The target was coenzyme PQQ synthesis protein D from Nitrospirota: MAADDFIVTLSNQEACMSHAVQVSKEDLMSLSLLVPKQRQDVHSTMLDWESVVLNLSTGRYYTLNPVGALIWNQCQGDRSLAEILESVCREFDVPADQAHRDLMELMRHLEEEGLLHIERR

The starting antibody Fv, with its heavy (HC) and light (LC) chains each numbered sequentially, was: VH: QVQLVQSGAEVKKPGASVKVSCKASGYSLRLINSSWVRQAPGQGLEWMGWIVSIVDYISYNQKLQGRVTMTTDTSTSTAYMELRSLRSDDTAVYYCARGLEEYPDRFEYWGQGTLVTVSS VL: DIVMTQSPDSLAVSLGERATINCKSSQSLFNSNVNKNLLTWYQQKPGQPPKLLIYWASTRASGVPDRFSGSGSGTDFTLTISSLQAEDVAVYYCQSFHDGLFTFGQGTKLEIK

In silico complex, binder last:
């Protein structure tokens, strides 16, 4: 398979951060220590609000939906997963606990596919 | 079934350019990977480069950098390879080739080849 | 920047006998993301485009007879034809994929002795 869809399906039914913190303080502290960075043997381009990502070491390529693209484009080694989670909640109307789970699942998949590396600070 | 059909043979003089086309047909070709491979008479295969149009990625064999341009036309499912400043040692059969969509690390499909002869 | 070296450059083998072709890469072809060696073998008969035989070092492509097998890992690879048939007369190429680049070996010509 030359391309897989990493589709982050987020519920749009509730506001992400209106009046309740749905992510524990322990989880937020852990996320603040994790800094994702795209690997250098990966090429990507923006197509509308989506991203297409090519792994040059495998030849596989992937399509990220708008939420995945927003996350991917911030994986530059200059911000933590906590900061990225905040941007997802700011840009999309999703519950914080849903956004956290989907972010971690996406990070796991992207690292497993060799597209990024997560460094602990 | 995927078929790759190339444009016909060409005879060129040194210093000219040639543009070879490769039209893909068959089932849906959502993702375009097109490599170009050439073979001089009696010689081995030489990879020239590839284009992955959906991600705007092009990589050329460094030996040919500056003389080769690869493009695609998605509306006609056609890939193009242009080689400029032709020399007699560019005489070869030029193939387009591509892999399976899931695993493009090998060439499952090959065009029939286009002979380009460069002579004075 | 990978160099692919095949040996021998040519060989002659009697019908029904085993033919062995070697391919060496200047760098490891193992890819941990797919857990495979990204090494491919092709057969090319005169006047024809190459035909895919083996991928991932040891996996036969669809329709390829069982007498063709591939082995090896890392930098050293082997194509074996266990019982040569007349239709196997061809030039055989190995090919690597590494960092978005494809590299062919120089080819090995196989003839009937």
């Amino acid at each position: 398979m030359a391309a897989d869809d990493f589709i982050v399906t987020l519920s749009n039914q509730e506001a992400c951060m209106s009046h309740a913190v749905q992510v524990s303080k322990e989880d937020l502290m852990s996320l603040s220590l994790l800094v994702p960075k795209q690997r250098q043997d990966v090429h990507s381009t923006m197509l509308d609000w989506e991203s297409v990502v090519l792994n040059l070491s495998t030849g596989r390529y992937y399509t990220l939906n708008p939420v995945g693209a927003l996350i991917w484009n911030q994986c530059q080694g200059d911000r933590s997963l906590a900061e990225i989670l905040e941007s997802v909640c700011r840009e999309f109307d999703v519950p914080a606990d849903q956004a956290h789970r989907d972010l971690m699942e996406l990070m796991r998949h992207l690292e497993e596919e060799g597209l990024l590396h997560i460094e602990r600070r | 079934q995927v078929q790759l059909v190339q444009s016909g043979a060409e005879v060129k003089k040194p210093g000219a350019s040639v543009k070879v086309s490769c039209k893909a047909s068959g089932y849906s070709l959502r993702l375009i990977n097109s490599s170009w491979v050439r073979q001089a008479p009696g010689q081995g295969l030489e990879w020239m480069g590839w284009i992955v149009s959906i991600v705007d990625y092009i990589s050329y064999n460094q030996k040919l950098q500056g003389r080769v341009t690869m493009t695609t036309d998605t509306s006609t499912s056609t890939a193009y390879m242009e080689l400029r400043s032709l020399r007699s040692d560019d005489t070869a059969v030029y193939y387009c080739a591509r892999g399976l969509e899931e695993y493009p690390d090998r060439f499952e499909y090959w065009g029939q080849g286009t002979l380009v002869t460069v002579s004075s | 920047d990978i160099v692919m070296t095949q040996s021998p450059d040519s060989l002659a083998v009697s019908l029904g006998e085993r033919a062995t072709i070697n391919c060496k890469s200047s760098q490891s072809l193992f890819n941990s993301n797919v857990n495979k060696n990204l090494l491919t073998w092709y057969q090319q008969k005169p006047g024809q485009p190459p035909k895919l035989l083996i991928y991932w070092a040891s996996t036969r492509a669809s329709g390829v007879p069982d007498r063709f097998s591939g082995s090896g890992s890392g930098t050293d690879f082997t194509l074996t034809i266990s019982s040569l048939q007349a239709e196997d007369v061809a030039v055989y190429y190995c090919q690597s994929f590494h960092d978005g680049l494809f590299t062919f070996g120089q080819g090995t010509k196989l003839e009937i002795k």

All structures and binding effects here were computed, and it would take experiments to confirm them.

## Trial 1: LC F97W

As far as binding the target went, LC F97W was predicted to be detrimental. The phenylalanine in CDR-L3 had rested against target L56, T58 and G59. With tryptophan, the complex could not be modelled reliably, perhaps because the larger ring did not fit. The starting design remained the parent sequence.

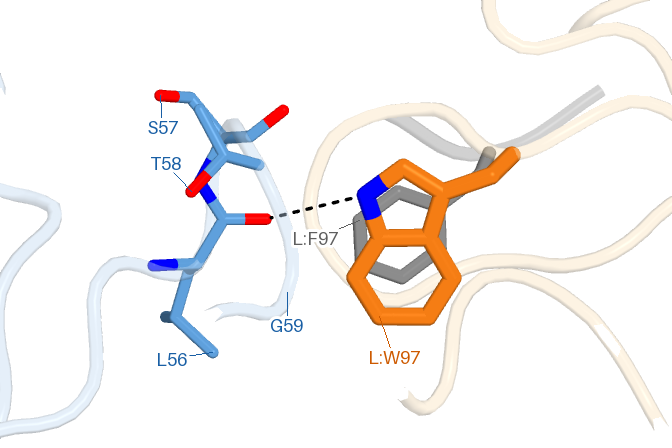
LC F97W beside target L56, S57, T58 and G59, with the old side chain gray, the new one orange and target residues blue. The close-ups each come from a single predicted structure, whose polar contacts are dashed; the text counts only contacts that most of the models share.

## Trial 2: LC D99V

In the LC D99V variant, the binder's predicted hold on the target was stronger. This CDR-L3 aspartate had put one negative charge near another, target D41. Valine packed against that same residue, presumably relieving the repulsion, and HC W50 picked up contact with target L54. The edit entered the parent sequence.

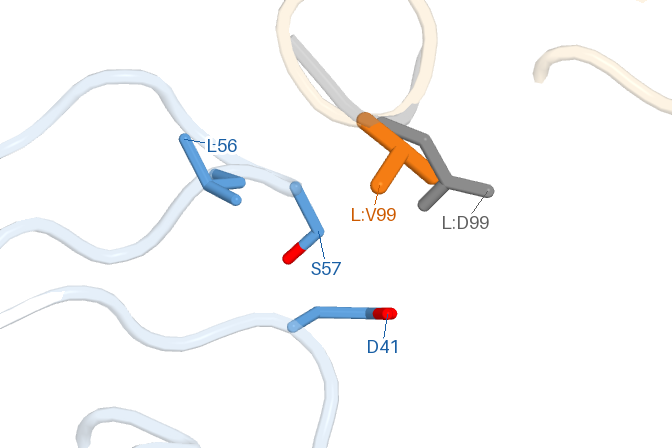
LC D99V beside target D41, L56 and S57.

## Trial 3: HC E102I

According to the prediction, HC E102I made the binder much worse at holding the target. The CDR-H3 glutamate had lain against target M1 and A2. A branched, hydrophobic side chain may have suited that chain end poorly, but there was no trustworthy structure to check. The edit was dropped.

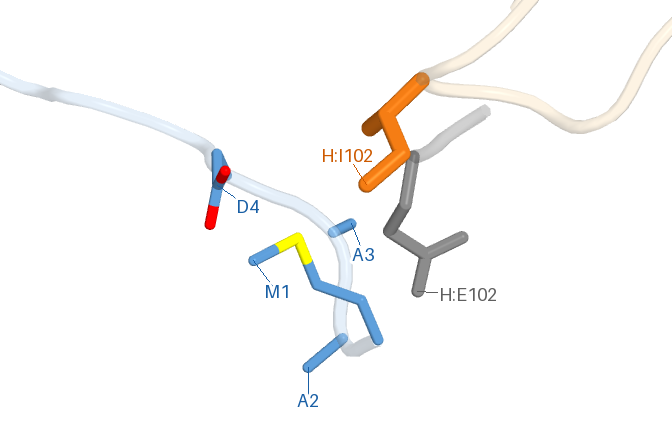
HC E102I near target M1, A2, A3 and D4.

## Trial 4: HC P104L

For predicted binding, HC P104L was beneficial. Proline in CDR-H3 had touched target G59, whereas leucine made a backbone-to-backbone hydrogen bond with it. Remember that proline has no backbone NH to donate, so replacing it plausibly helped the two chains pair.

HC E102 also formed a backbone hydrogen bond with target Y61, and HC Y103 met target R60. HC L31 replaced HC I32 and HC I54 against target Y61, while HC W50 left target L54. The edit was carried forward.

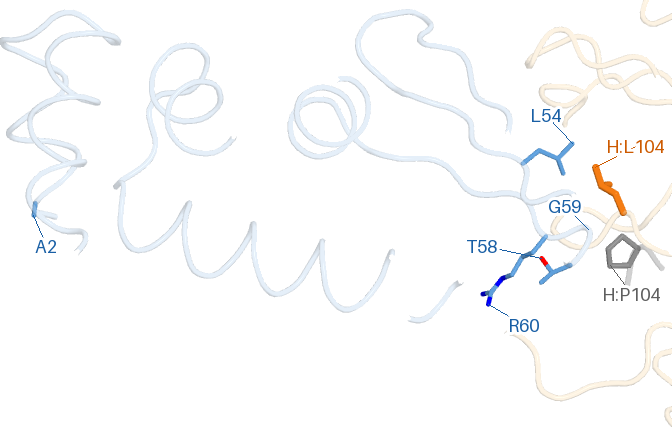
HC P104L with target A2, L54, T58, G59 and R60.

## Trial 5: HC L31G

With HC L31G, the modelled hold on the target was about the same. Removing this CDR-H1 side chain cost its contact with target Y61, but HC I54 reached that ring instead, which may have compensated. The parent sequence kept its leucine.

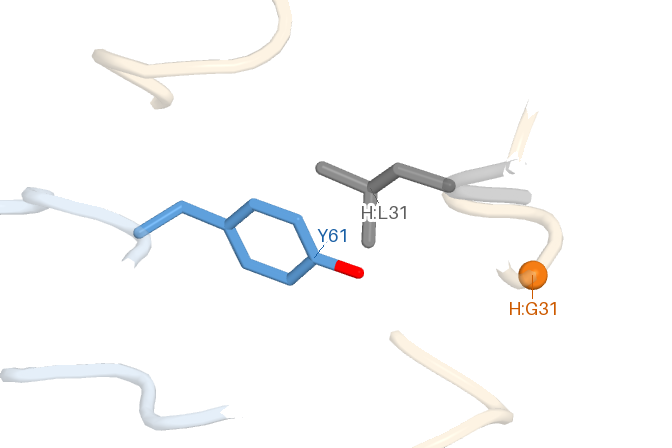
HC L31G beside target Y61.

## Trial 6: HC Y57K and HC D105Y

Together, HC Y57K and HC D105Y were predicted to make the binder far worse at holding the target. The CDR-H2 tyrosine had packed against target H43 and L56, while the CDR-H3 aspartate had only grazed target T58 and G59. No dependable arrangement emerged for the variant. Lost aromatic packing or added bulk could have been responsible, and neither edit was kept.

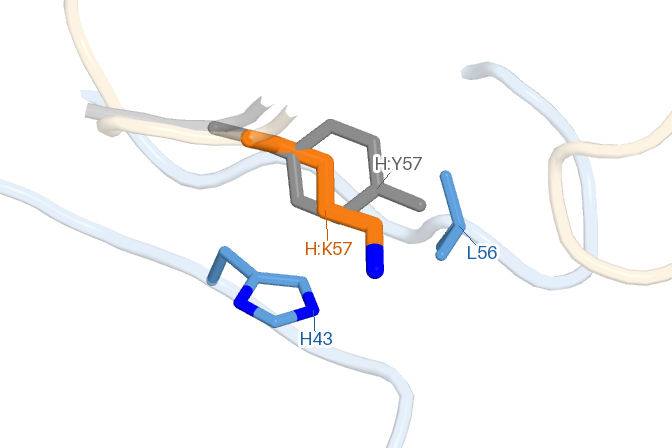
HC Y57K beside target H43 and L56.

## Trial 7: HC E101L and LC F97L

The pairing of HC E101L and LC F97L was detrimental to computed binding. HC position 101, in CDR-H3, skimmed target Y61 either way. At LC position 97, leucine kept target T58 but no longer reached L56 or G59, and LC N31 lost its hydrogen bond to target S57.

New hydrogen bonds elsewhere, to target H43 and L56, apparently did not make up for this. The missing ring was a reasonable suspect, though it was not tested alone. Both edits were discarded.

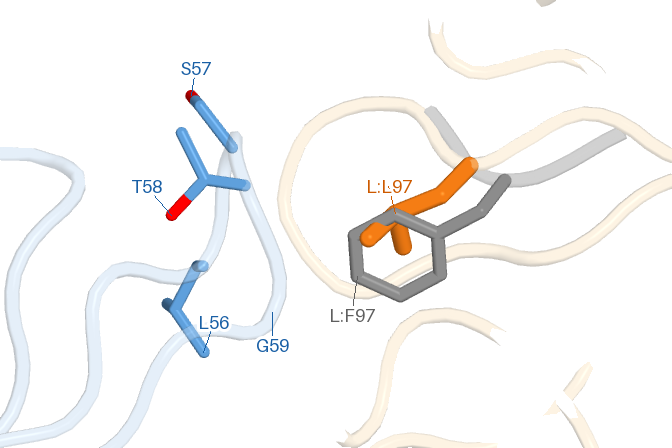
LC F97L with target L56, S57, T58 and G59.

## Trial 8: HC L31R and HC I54F

In the variant with HC L31R and HC I54F, the predicted hold was essentially unchanged. Arginine traded leucine's packing on target Y61 for glancing contacts with target V52, Y61 and T63. Phenylalanine, in CDR-H2, kept target V52, reached Y61 and made a backbone hydrogen bond to target T45. Gains and losses may have cancelled, and the parent sequence stood.

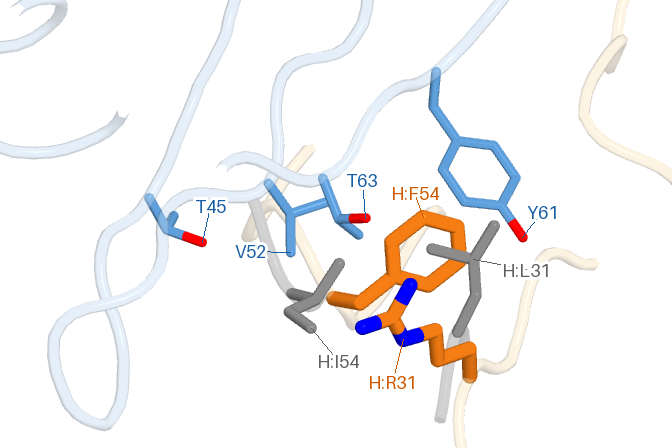
HC I54F and HC L31R among target T45, V52, Y61 and T63.

## Trial 9: HC E101P and LC V34L

By the prediction, HC E101P with LC V34L made the binder better at holding the target. Their own contacts hardly explained it: HC position 101 still brushed target Y61, and LC position 34, in CDR-L1, still sat against target T58.

Elsewhere, HC I32 and HC I54 returned to target Y61, which lost HC L31 and its hydrogen bond with HC E102. HC V55 gained a backbone hydrogen bond to target H43, and LC L38 eased off target T58. Proline may have reshaped its loop, but neither edit could be credited alone. Both joined the parent sequence.

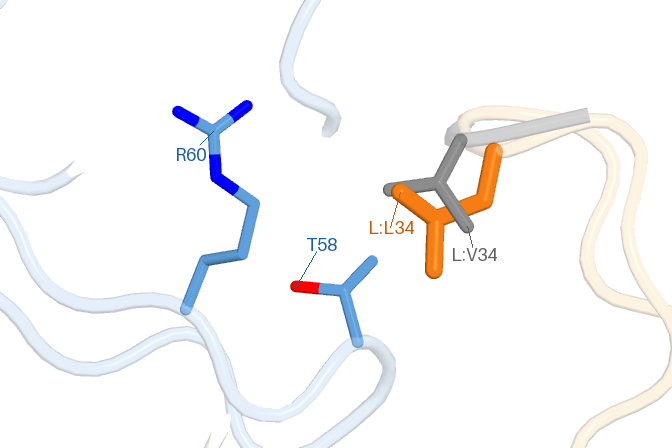
LC V34L beside target T58 and R60.

## Trial 10: HC Y57L and HC D105W

As far as modelled binding went, HC Y57L with HC D105W was highly detrimental. Tyrosine had spanned target H43, L54 and L56, and leucine reached only L56. Tryptophan turned a faint contact into a hydrogen bond to the backbone of target T58 and packing on G59, but HC V55 lost its bond to target H43.

Notice that both variants lacking HC Y57 fared badly, yet both also enlarged HC position 105, so the cause stayed ambiguous. The pair was set aside.

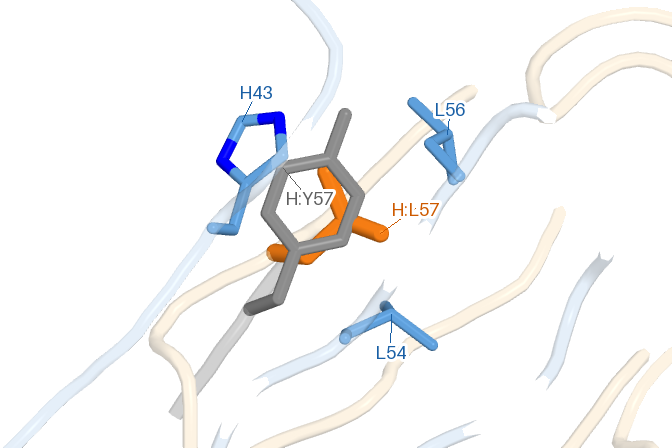
HC Y57L with target H43, L54 and L56.

## Trial 11: HC L104P

In the HC L104P variant, the computed hold was much weaker. Restoring proline preserved packing on target G59 and added target R60, but removed the backbone hydrogen bond to G59. HC Y103 also left target R60, and LC N33 left target E113. This supported the idea that backbone pairing mattered here, and leucine stayed.

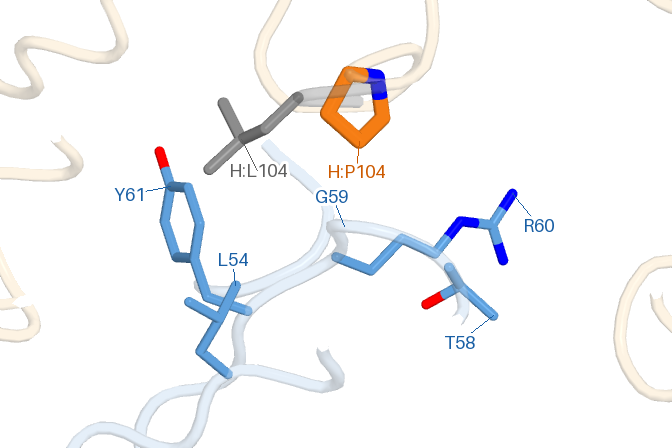
HC L104P with target L54, T58, G59, R60 and Y61.

## Trial 12: HC S53A and LC F30Y

According to the prediction, HC S53A and LC F30Y left the binder no clearly better or worse at holding the target. These positions lay in CDR-H2 and CDR-L1, but neither engaged the target consistently, before or after. The parent sequence took neither edit.

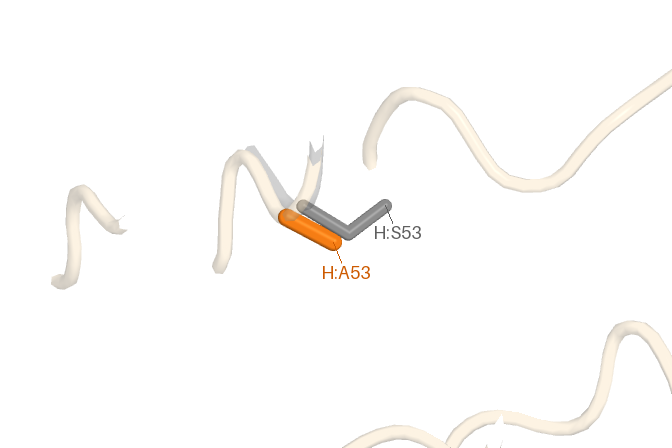
HC S53A, with no target residue near enough to draw.

## Trial 13: HC L104Y

For binding the target, HC L104Y was predicted to be strongly detrimental. Tyrosine kept the backbone hydrogen bond to target G59, so that bond alone was evidently insufficient. Its packing moved from G59 to target L54 and Y61, which lost HC Y57 and HC I54 respectively, and HC V55 lost its bond to target H43. Despite some new contacts elsewhere, the large ring seemed to displace CDR-H2. The edit was not retained.

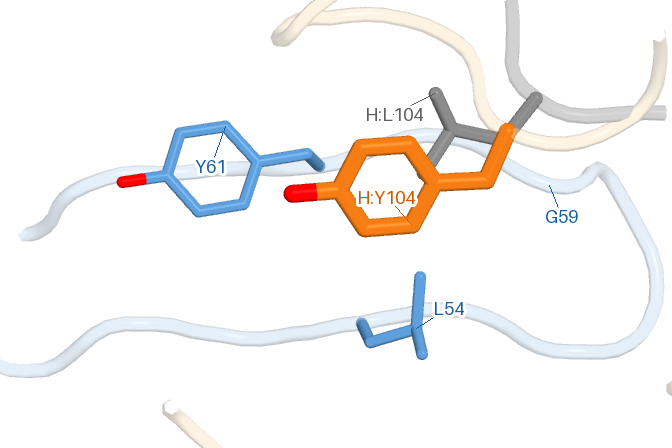
HC L104Y beside target L54, G59 and Y61.

## Trial 14: LC H98Y

With LC H98Y, the expected hold on the target was roughly unchanged. Neither side chain at this CDR-L3 position made lasting contact. Next door, LC V99 lost its packing on target D41, suggesting that its earlier benefit owed more to removing a charge. Histidine remained in the parent sequence.

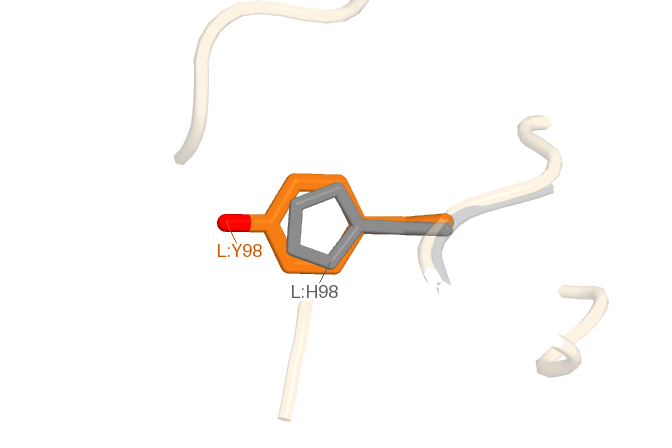
LC H98Y, with no target residue within drawing range.

## Trial 15: HC I32M and LC L34Y

In the model, HC I32M with LC L34Y made the binder much worse at holding the target. Methionine in CDR-H1 gave up isoleucine's contact with target Y61. Tyrosine kept target T58 and added R60, but neighbouring LC N33 lost both its hydrogen bond to the backbone of target E112 and its packing on E113. Either edit could have done the damage, and both were dropped.

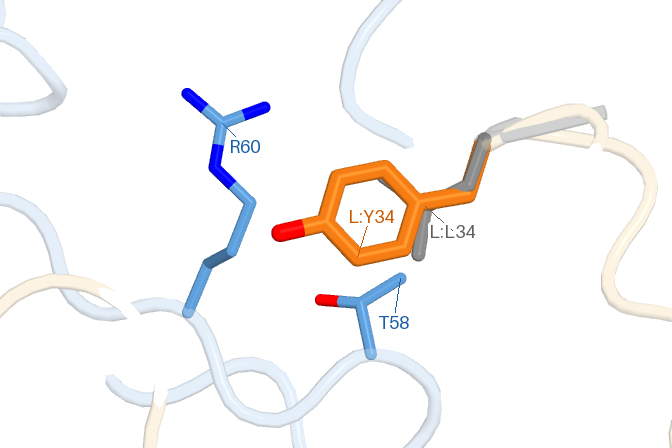
LC L34Y beside target T58 and R60.

## Trial 16: LC N33L and LC F97M

Combining LC N33L and LC F97M was detrimental to predicted binding. In CDR-L1, leucine kept target E113 and added T58 and G114, but its nonpolar side chain could not reproduce asparagine's hydrogen bond to target E112. Methionine at LC position 97, like leucine earlier, held target T58 while losing L56 and G59. Both losses may have contributed, and the parent sequence was left alone.

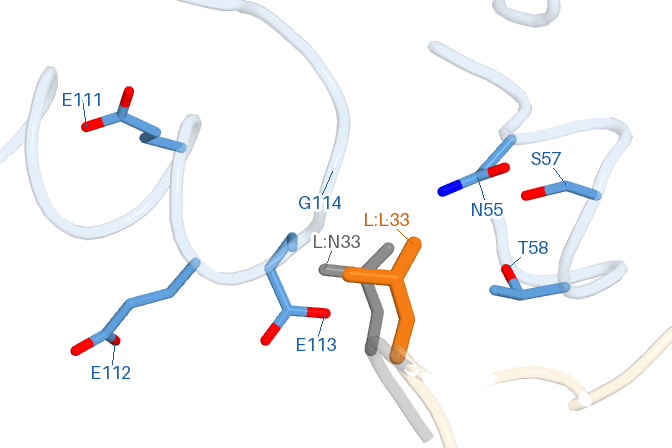
LC N33L near target T58, E112, E113 and G114.

## Trial 17: LC L38R

In the LC L38R variant, the predicted hold was weaker. This CDR-L1 leucine had made only light contact with target S57 and T58. Arginine hydrogen-bonded to the backbone of S57, but LC N31 lost its own bond there, and HC L104 stopped packing on target G59. The long, charged side chain apparently exchanged one bond for another while disturbing its neighbours. It was not adopted.

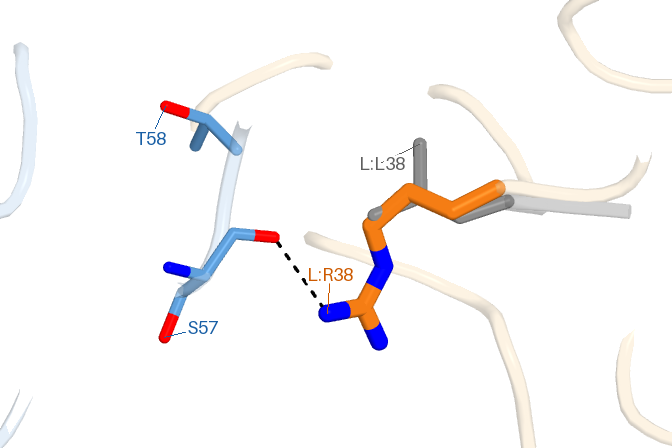
LC L38R beside target S57 and T58.

## What the predictions favored

The best design carried HC E101P, HC P104L, LC V34L and LC D99V, and was predicted to bind far better than the starting antibody.

Its sequence was: VH: QVQLVQSGAEVKKPGASVKVSCKASGYSLRLINSSWVRQAPGQGLEWMGWIVSIVDYISYNQKLQGRVTMTTDTSTSTAYMELRSLRSDDTAVYYCARGLPEYLDRFEYWGQGTLVTVSS VL: DIVMTQSPDSLAVSLGERATINCKSSQSLFNSNLNKNLLTWYQQKPGQPPKLLIYWASTRASGVPDRFSGSGSGTDFTLTISSLQAEDVAVYYCQSFHVGLFTFGQGTKLEIK

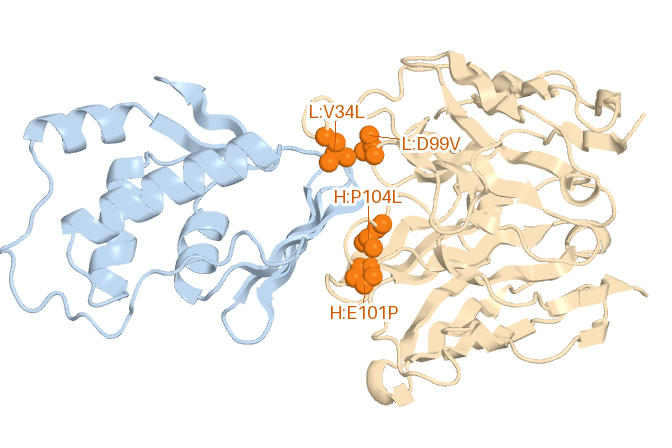
The whole final complex, with the target pale blue, the binder pale orange and side chains that differ from the start as orange spheres.

So what did this target want? The predictions favored hydrophobic packing across target H43, V52, L54, L56 and Y61, supplied by HC I32, V52, I54, V55 and Y57. They also favored phenylalanine at LC position 97, spanning target L56, T58 and G59. Tryptophan did worse there, as did leucine and methionine in paired edits.

Around that packing lay hydrogen bonds involving the backbone: HC V55 to target H43, HC L104 to target G59, LC G100 to target L56, and LC N31 and N33 to target S57 and E112. HC position 104 appeared to need both a backbone NH and moderate size, which leucine offered. An uncharged valine was preferred at LC position 99, facing target D41, and HC P101 and LC L34 were favored as a pair.

The predictions argued against aspartate at LC position 99, arginine at LC position 38, isoleucine at HC position 102, proline or tyrosine at HC position 104, and replacing HC Y57 while enlarging HC D105. Above all, they favored preserving this network over adding larger side chains that gained contacts at their neighbours' expense.